# Designing a nanobody against DhaM

A methionine, flanked by a glutamate and a valine, offers a flexible, greasy side chain on a helix of our target: DhaM, the phosphoryl donor subunit of PEP-dependent dihydroxyacetone kinase 2 from Listeria innocua serovar 6a.

Target sequence: MISIVLVSHSQKITEGLQEMIVEMVGDTVHIISSGGTGDGRLGTNALMIADNIATCTNSEHIYIFCDIGSAILSAETALELLDTELLEKTTIIDAPLVEGAFTAAVQSLVNPSKEAILQELTNVH

Starting nanobody: QLQLVESGGGLVQAGGSMRLSCAASRNVRFDLMGWHRQAPGKQRELVAKIAEDVTNYADSVKGRFTISRDNTKNTVYLQMNSLKVEDTAVYYCAAFNLKIFSFYWGQGTQVTVSS

Structure prediction before any mutation:
């Protein structure tokens, strides 16, 4: 099983995207909404992102998708908070948030290997 | 554009069987195909999905429902066995094409399971 972590300044964006993906692929992929500050305001929260990643202990790999540059910085900061085991299985993906997350989720239904998912993500821009 | 047309719904007694069909207007071999359902007053839920040869099911239908497809006819099927009253819903065929990021829904077919 893989995990997909969604990061944006808006909690509503990541919750909406999570809902869309789960509706299409079901619960066989772990989709985690990690947008916003955690209290309903716009922004990012690296500690919250790291805490959400830490819940993915049974995932073979964890893929992080971000919408804009400051969300990427928060995701990078969150990686600095992880233990080595989680860090080694977590990758921030350079792909658009919506298209990239959908691609990873759908590809994981066919072949969940990291190599297959990363290959399919090269077709997304 | 892709058009999806469901058929095969109707009234069935509990314990009975029914097969739904979803005819697609083009080849859907590479689309994520699925069946969803919406019971009165409930949110729409995924029932079954198929991507290439890999199938997945909601826990509530495992062992009773089977999704399959015939790519020569561009048709996806949902075989429903051991039907229960709680299976009563409008059933929708859905397709998602990853290459163009397009979602398609059929208009739905009513399945009513009476005791």
């Amino acid at each position: 099983m893989i995990s997909i972590v969604l990061v944006s300044h808006s909690q509503k964006i990541t919750e909406g995207l999570q809902e869309m993906i789960v509706e299409m692929v079901g619960d066989t992929v772990h989709i985690i909404s990690s947008g916003g500050t955690g209290d309903g305001r716009l922004g990012t929260n690296a500690l919250m992102i790291a805490d959400n990643i830490a819940t993915c202990t049974n995932s073979e790999h964890i893929y992080i998708f971000c919408d804009i540059g400051s969300a990427i910085l928060s995701a990078e900061t969150a990686l600095e908070l992880l233990d080595t085991e989680l860090l080694e299985k977590t990758t921030i993906i350079d792909a658009p948030l919506v298209e990239g997350a959908f691609t990873a989720a759908v590809q994981s239904l066919v072949n969940p290997s990291k190599e297959a998912i990363l290959q399919e993500l090269t077709n997304v821009h | 554009q892709l058009q999806l047309v469901e058929s095969g719904g109707g009234l069935v007694q509990a314990g009975g069987s029914m097969r739904l069909s979803c005819a697609a207007s083009r080849n859907v071999r590479f689309d994520l195909m699925g069946w969803h359902r919406q019971a009165p007053g409930k949110q729409r839920e995924l029932v079954a999905k198929i991507a290439e040869d890999v199938t997945n099911y909601a826990d509530s239908v495992k062992g009773r429902f089977t999704i399959s497809r015939d790519n020569t006819k561009n048709t996806v099927y949902l075989q429903m066995n051991s039907l229960k009253v709680e299976d009563t819903a409008v059933y929708y065929c859905a397709a998602f094409n990853l290459k163009i990021f397009s979602f398609y829904w059929g208009q739905g077919t009513q399945v009513t399971v009476s005791s």

The binder has 115 residues, numbered sequentially rather than by an antibody scheme, and its binding loops are CDR1, CDR2 and CDR3. All structures and outcomes here are computed predictions, untested by experiment. Each variant is built on and compared with the current lead, initially the starting nanobody, which has no reliable placement on the target.

1. Q: Is binding lost with Ala51→Val and Val54→Gly in CDR2, plus Ser102→Glu in CDR3? A: Yes, predicted binding declines. The variant adds a branched side chain, removes another and introduces a negative charge. Neither design docks reliably, so contacts cannot explain the decline.

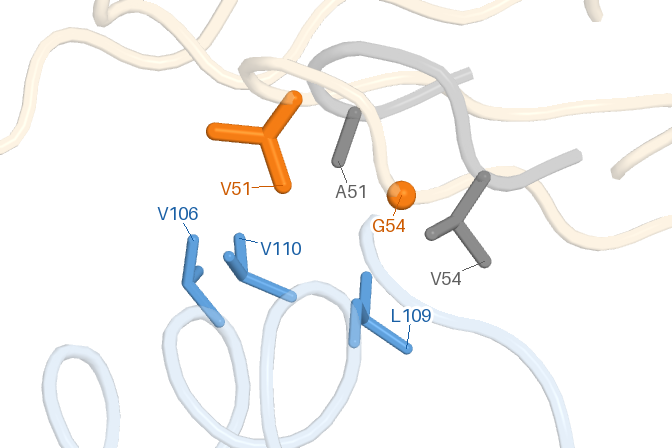
Ala51→Val and Val54→Gly near target Val106, Leu109 and Val110, with old side chains gray, new ones orange and target residues blue. These views use one predicted model apiece and draw its polar contacts as dashes; the text goes by what most predictions agree on, which may be fewer bonds.

2. Q: What verdict describes the binding consequence of Leu98→Arg with Phe103→Met, both in CDR3? A: Negligible, by prediction. Adding a positive charge and trading a ring for a flexible chain leaves the binder's position uncertain, and the current lead stays.

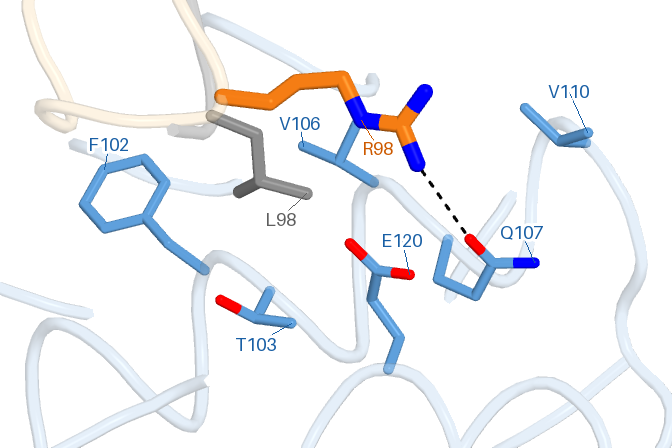
Leu98→Arg with target Val106, Gln107 and Glu120.

3. Q: Would Val28→Ile and Asp31→Phe in CDR1, together with Leu98→Arg, compromise the binder's hold? A: Yes, the modelled hold weakens. CDR1 becomes greasier and loses an acid, but without a dependable arrangement no particular contact can be blamed.

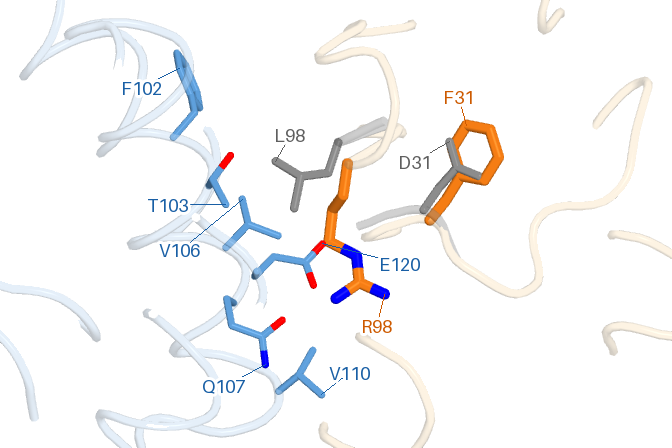
Leu98→Arg and Asp31→Phe with target Phe102, Val106, Gln107 and Glu120.

4. Q: With Asp31→Asn, Glu52→Lys and Leu98→Met, one in each loop, does the binder become less sticky? A: Yes, it is predicted to be less sticky. Two acids disappear and a base arrives, yet the docking remains unresolved, as does the cause.

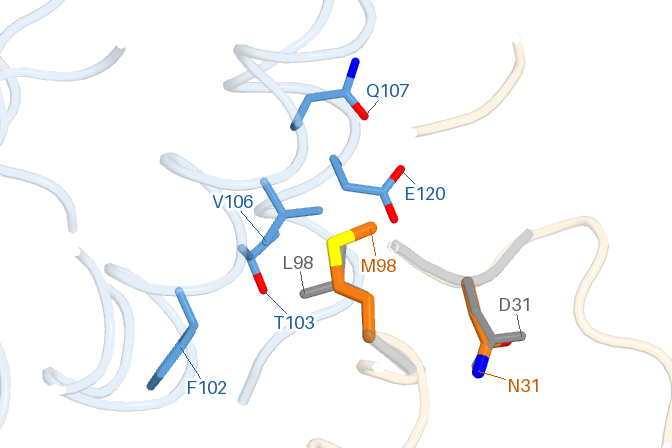
Leu98→Met and Asp31→Asn with target Phe102, Val106, Gln107 and Glu120.

5. Q: How does Leu98→Thr alone alter the interaction? A: The computed interaction is essentially unaltered. A smaller, more polar side chain at this CDR3 position does not settle the binder onto a site, and it is not kept.

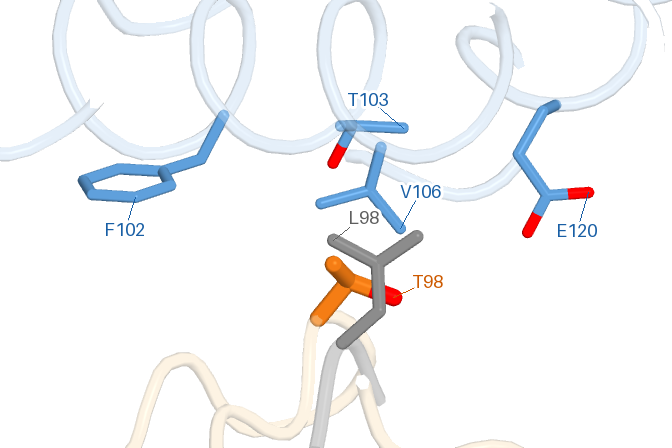
Leu98→Thr with target Phe102, Thr103, Val106 and Glu120.

6. Q: True or false: the variant with Ala51→Leu and Asn56→Tyr binds less tightly than the current lead? A: False; predicted binding is roughly equal. The extra bulk in CDR2 yields no trustworthy placement, so the current lead stands.

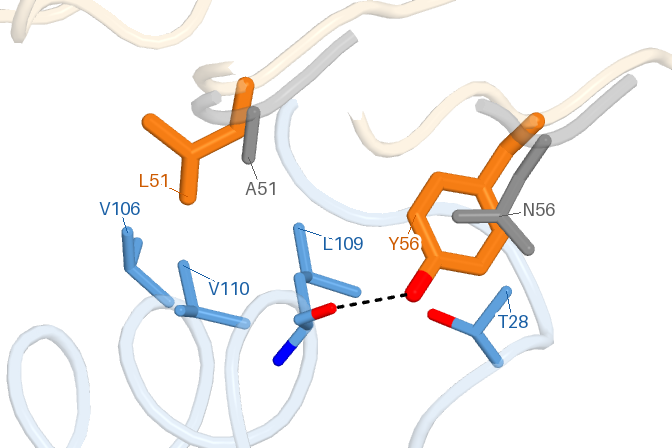
Ala51→Leu and Asn56→Tyr with target Thr28, Val106, Leu109 and Val110.

7. Q: Is binding lost with Phe101→Arg in CDR3? A: Yes, binding is expected to decline. An aromatic ring may suit this position better than a charged chain, although neither design supplies dependable contacts to confirm that.

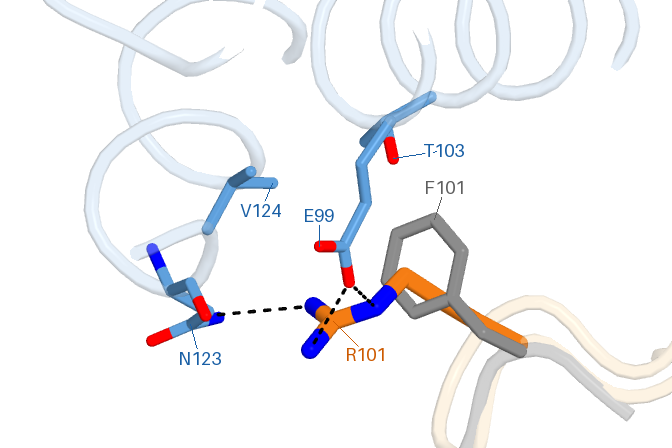
Phe101→Arg, with the old binder laid onto the new pose, near target Glu99, Thr103, Asn123 and Val124.

8. Q: What follows from Leu32→Val in CDR1, Val54→Phe in CDR2 and Phe96→Met in CDR3? A: Decline, in predicted binding. All three positions stay hydrophobic, so shape may matter, but the complex is too uncertain to say where.

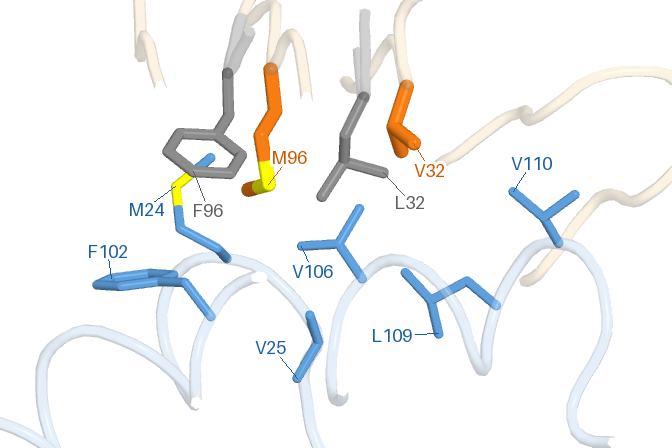
Phe96→Met and Leu32→Val with target Met24, Val25, Phe102, Val106 and Leu109.

9. Q: Would Glu52→Tyr in CDR2 compromise the binder's hold? A: Yes, the predicted hold loosens. An acid gives way to a bulky ring, with no reliable contacts to explain the cost. The starting nanobody is still the current lead.

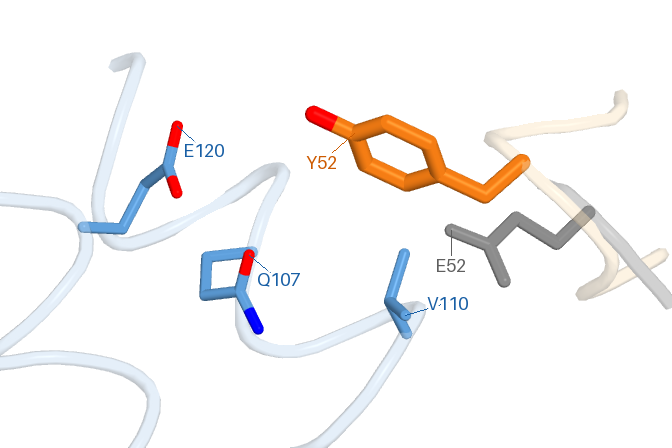
Glu52→Tyr with target Gln107, Val110 and Glu120.

10. Q: With Val28→Ile in CDR1, plus Leu98→Arg and Ile100→Thr in CDR3, does the binder become less sticky? A: No, it is predicted to become stickier, and this variant becomes the current lead. The binder now takes a defined position. Its Arg98 lies against target Val106, hydrogen-bonds to Gln107 and forms a salt bridge with Glu120. Arginine suits such a spot, since its long stem can cover a nonpolar surface while its charged tip reaches polar partners. Binder Ile28 and Thr100 make no lasting target contact. Even so, arginine cannot take sole credit: it brings no gain with different companions in variants 2 and 3. All three replacements carry forward.

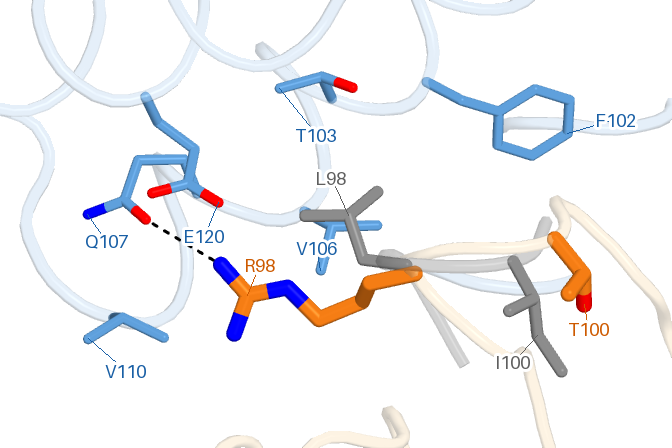
Leu98→Arg and Ile100→Thr with target Val106, Gln107 and Glu120.

11. Q: How does Glu52→Tyr alter the interaction in this new background? A: The modelled interaction is greatly diminished, and the replacement is dropped. In the current lead, Glu52 rests against target Val110; with tyrosine, the binder no longer docks convincingly. A ring might seem a natural partner for valine, but this result and variant 9 suggest that its bulk, or the loss of the acid, is poorly tolerated.

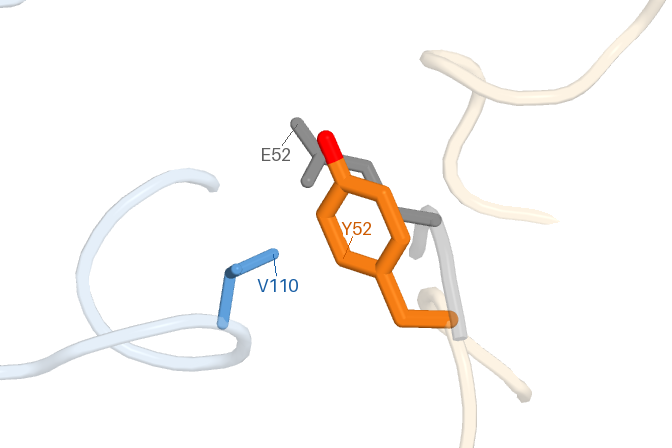
Glu52→Tyr beside target Val110.

12. Q: True or false: Ala51→Ile in CDR2 with Ser102→Gly in CDR3 makes binding less tight? A: False; predicted binding is far tighter, and both replacements join the current lead. Binder Ala51 only grazes target Val110, whereas Ile51 nestles against both Leu109 and Val110, plausibly filling space on this hydrophobic patch. Elsewhere, binder Lys49 gains a hydrogen bond to target Thr28, and binder Phe96 and Trp105 come against target Met24. Neither serine nor glycine at binder position 102 steadily touches the target, but glycine could let the loop adjust, so credit belongs to the pair. Valine and leucine at 51 bring no gain in variants 1 and 6, suggesting that exact shape or the surrounding sequence matters too.

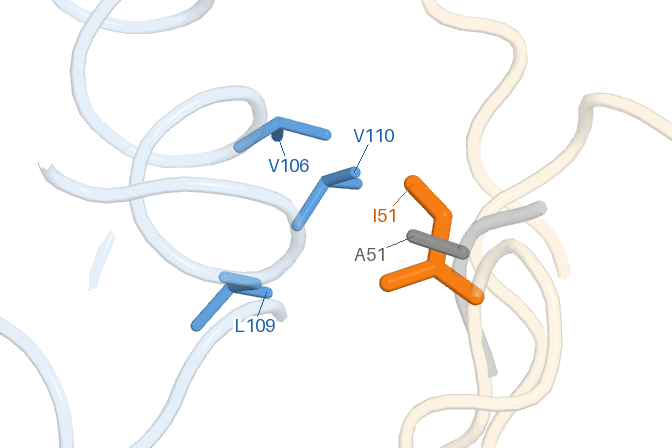
Ala51→Ile with target Val106, Leu109 and Val110.

13. Q: Is binding lost with Phe103→Met alone in CDR3? A: No, predicted binding improves slightly, and the current lead takes on the methionine. Old and new side chains both contact target Met20, Met24 and Phe102, while binder Leu32 gains contact with target Val25. A flexible chain may fit this greasy cluster a little better than a rigid ring. No such benefit shows in variant 2, where the binder lacks a settled position.

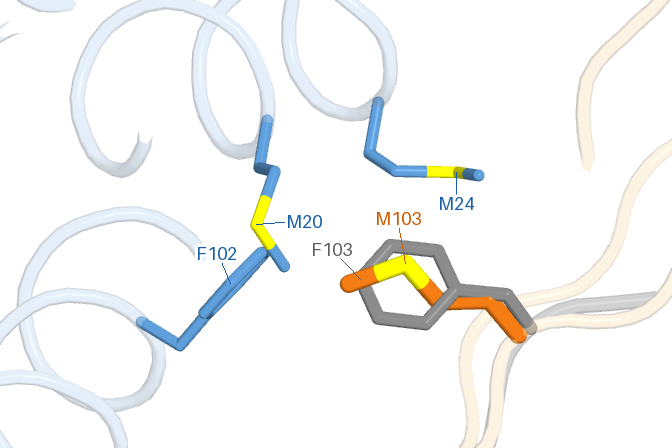
Phe103→Met with target Met20, Met24 and Phe102.

14. Q: What verdict sums up the effect of Phe30→Tyr, Asp31→Phe and Met33→Ile, all in CDR1? A: Decline, in computed binding, so none is kept. These positions make no consistent target contact before or after. Yet binder Arg98 loses its hydrogen bond to target Gln107 and its salt bridge with Glu120, and binder Met103 parts from target Met24. The replacements may disturb CDR3 indirectly, though their separate effects are unknown.

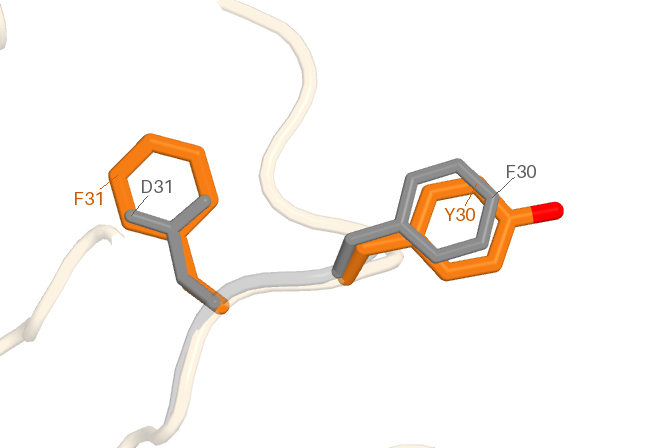
Phe30→Tyr and Asp31→Phe, with no target residue close enough to be drawn.

15. Q: Would Lys49→Trp, Ile51→Ala and Val54→Phe, all in CDR2, compromise the binder's hold? A: Yes, the predicted hold is far weaker, and the current lead stays. Binder Lys49 touches target Val25 and Leu109 and hydrogen-bonds to Thr28 and the Val25 backbone. Tryptophan touches target Met24, Val25 and Leu109 but makes neither bond. Binder Ala51 gives up target Leu109 and only brushes Val110, while Phe54 presses against both, where Val54 merely skims them. Elsewhere, binder Leu32 trades target Val25 and Leu109 for Val106, and binder Glu52 leaves target Val110. Binder His36 gains a hydrogen bond to the target's Met24 backbone, and binder Leu46 meets target Val25. The new contacts apparently cannot repay those lost, though no single replacement can be blamed.

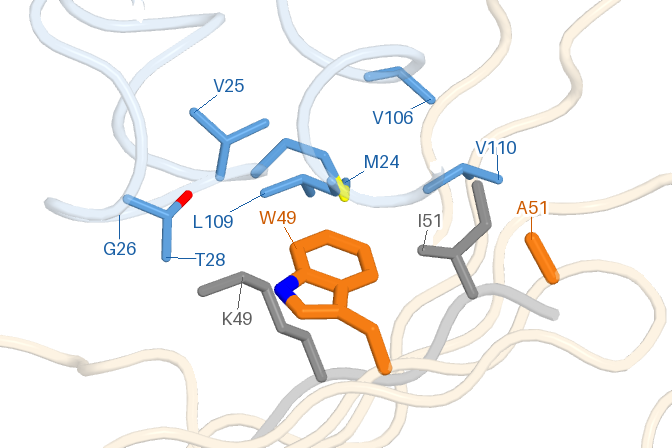
Lys49→Trp and Ile51→Ala with target Met24, Val25, Thr28, Leu109 and Val110.

The best design overall is variant 13, carrying Val28→Ile, Ala51→Ile, Leu98→Arg, Ile100→Thr, Ser102→Gly and Phe103→Met. It is predicted to bind far better than the starting nanobody, through a confidently modelled interface.

Final sequence: QLQLVESGGGLVQAGGSMRLSCAASRNIRFDLMGWHRQAPGKQRELVAKIIEDVTNYADSVKGRFTISRDNTKNTVYLQMNSLKVEDTAVYYCAAFNRKTFGMYWGQGTQVTVSS

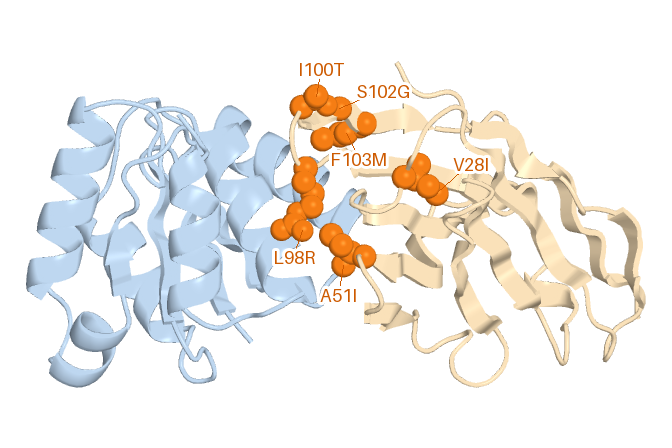
The whole final complex, target pale blue and binder pale orange, with side chains that differ from the start as orange spheres.

What does this target want? The predictions favor hydrophobic side chains fitted to its helices. Binder Ile51 covers target Leu109 and Val110, and binder Leu32 bridges target Met24, Val25 and Leu109. Flexible binder Met103 meets target Met20, Met24 and Phe102. The binder's aromatic residues extend this surface: Phe96 against target Phe102 and Val106, Phe101 against target Glu99 and Phe102, and framework Trp105 against target Glu23 and Met24, with framework His36 also touching Glu23.

Around that core, the predictions favor long, positively charged side chains with specific partners: binder Arg98 for target Gln107 and Glu120, Lys49 for target Thr28 and the Val25 backbone, and framework Arg44 for a salt bridge with target Glu23. They favor keeping binder Glu52 over tyrosine and Phe101 over arginine. They also argue against remodelling binder positions 30, 31 and 33 together as tried here, or trading the hydrogen bonds of Lys49 and the fit of Ile51 for more aromatic bulk in CDR2.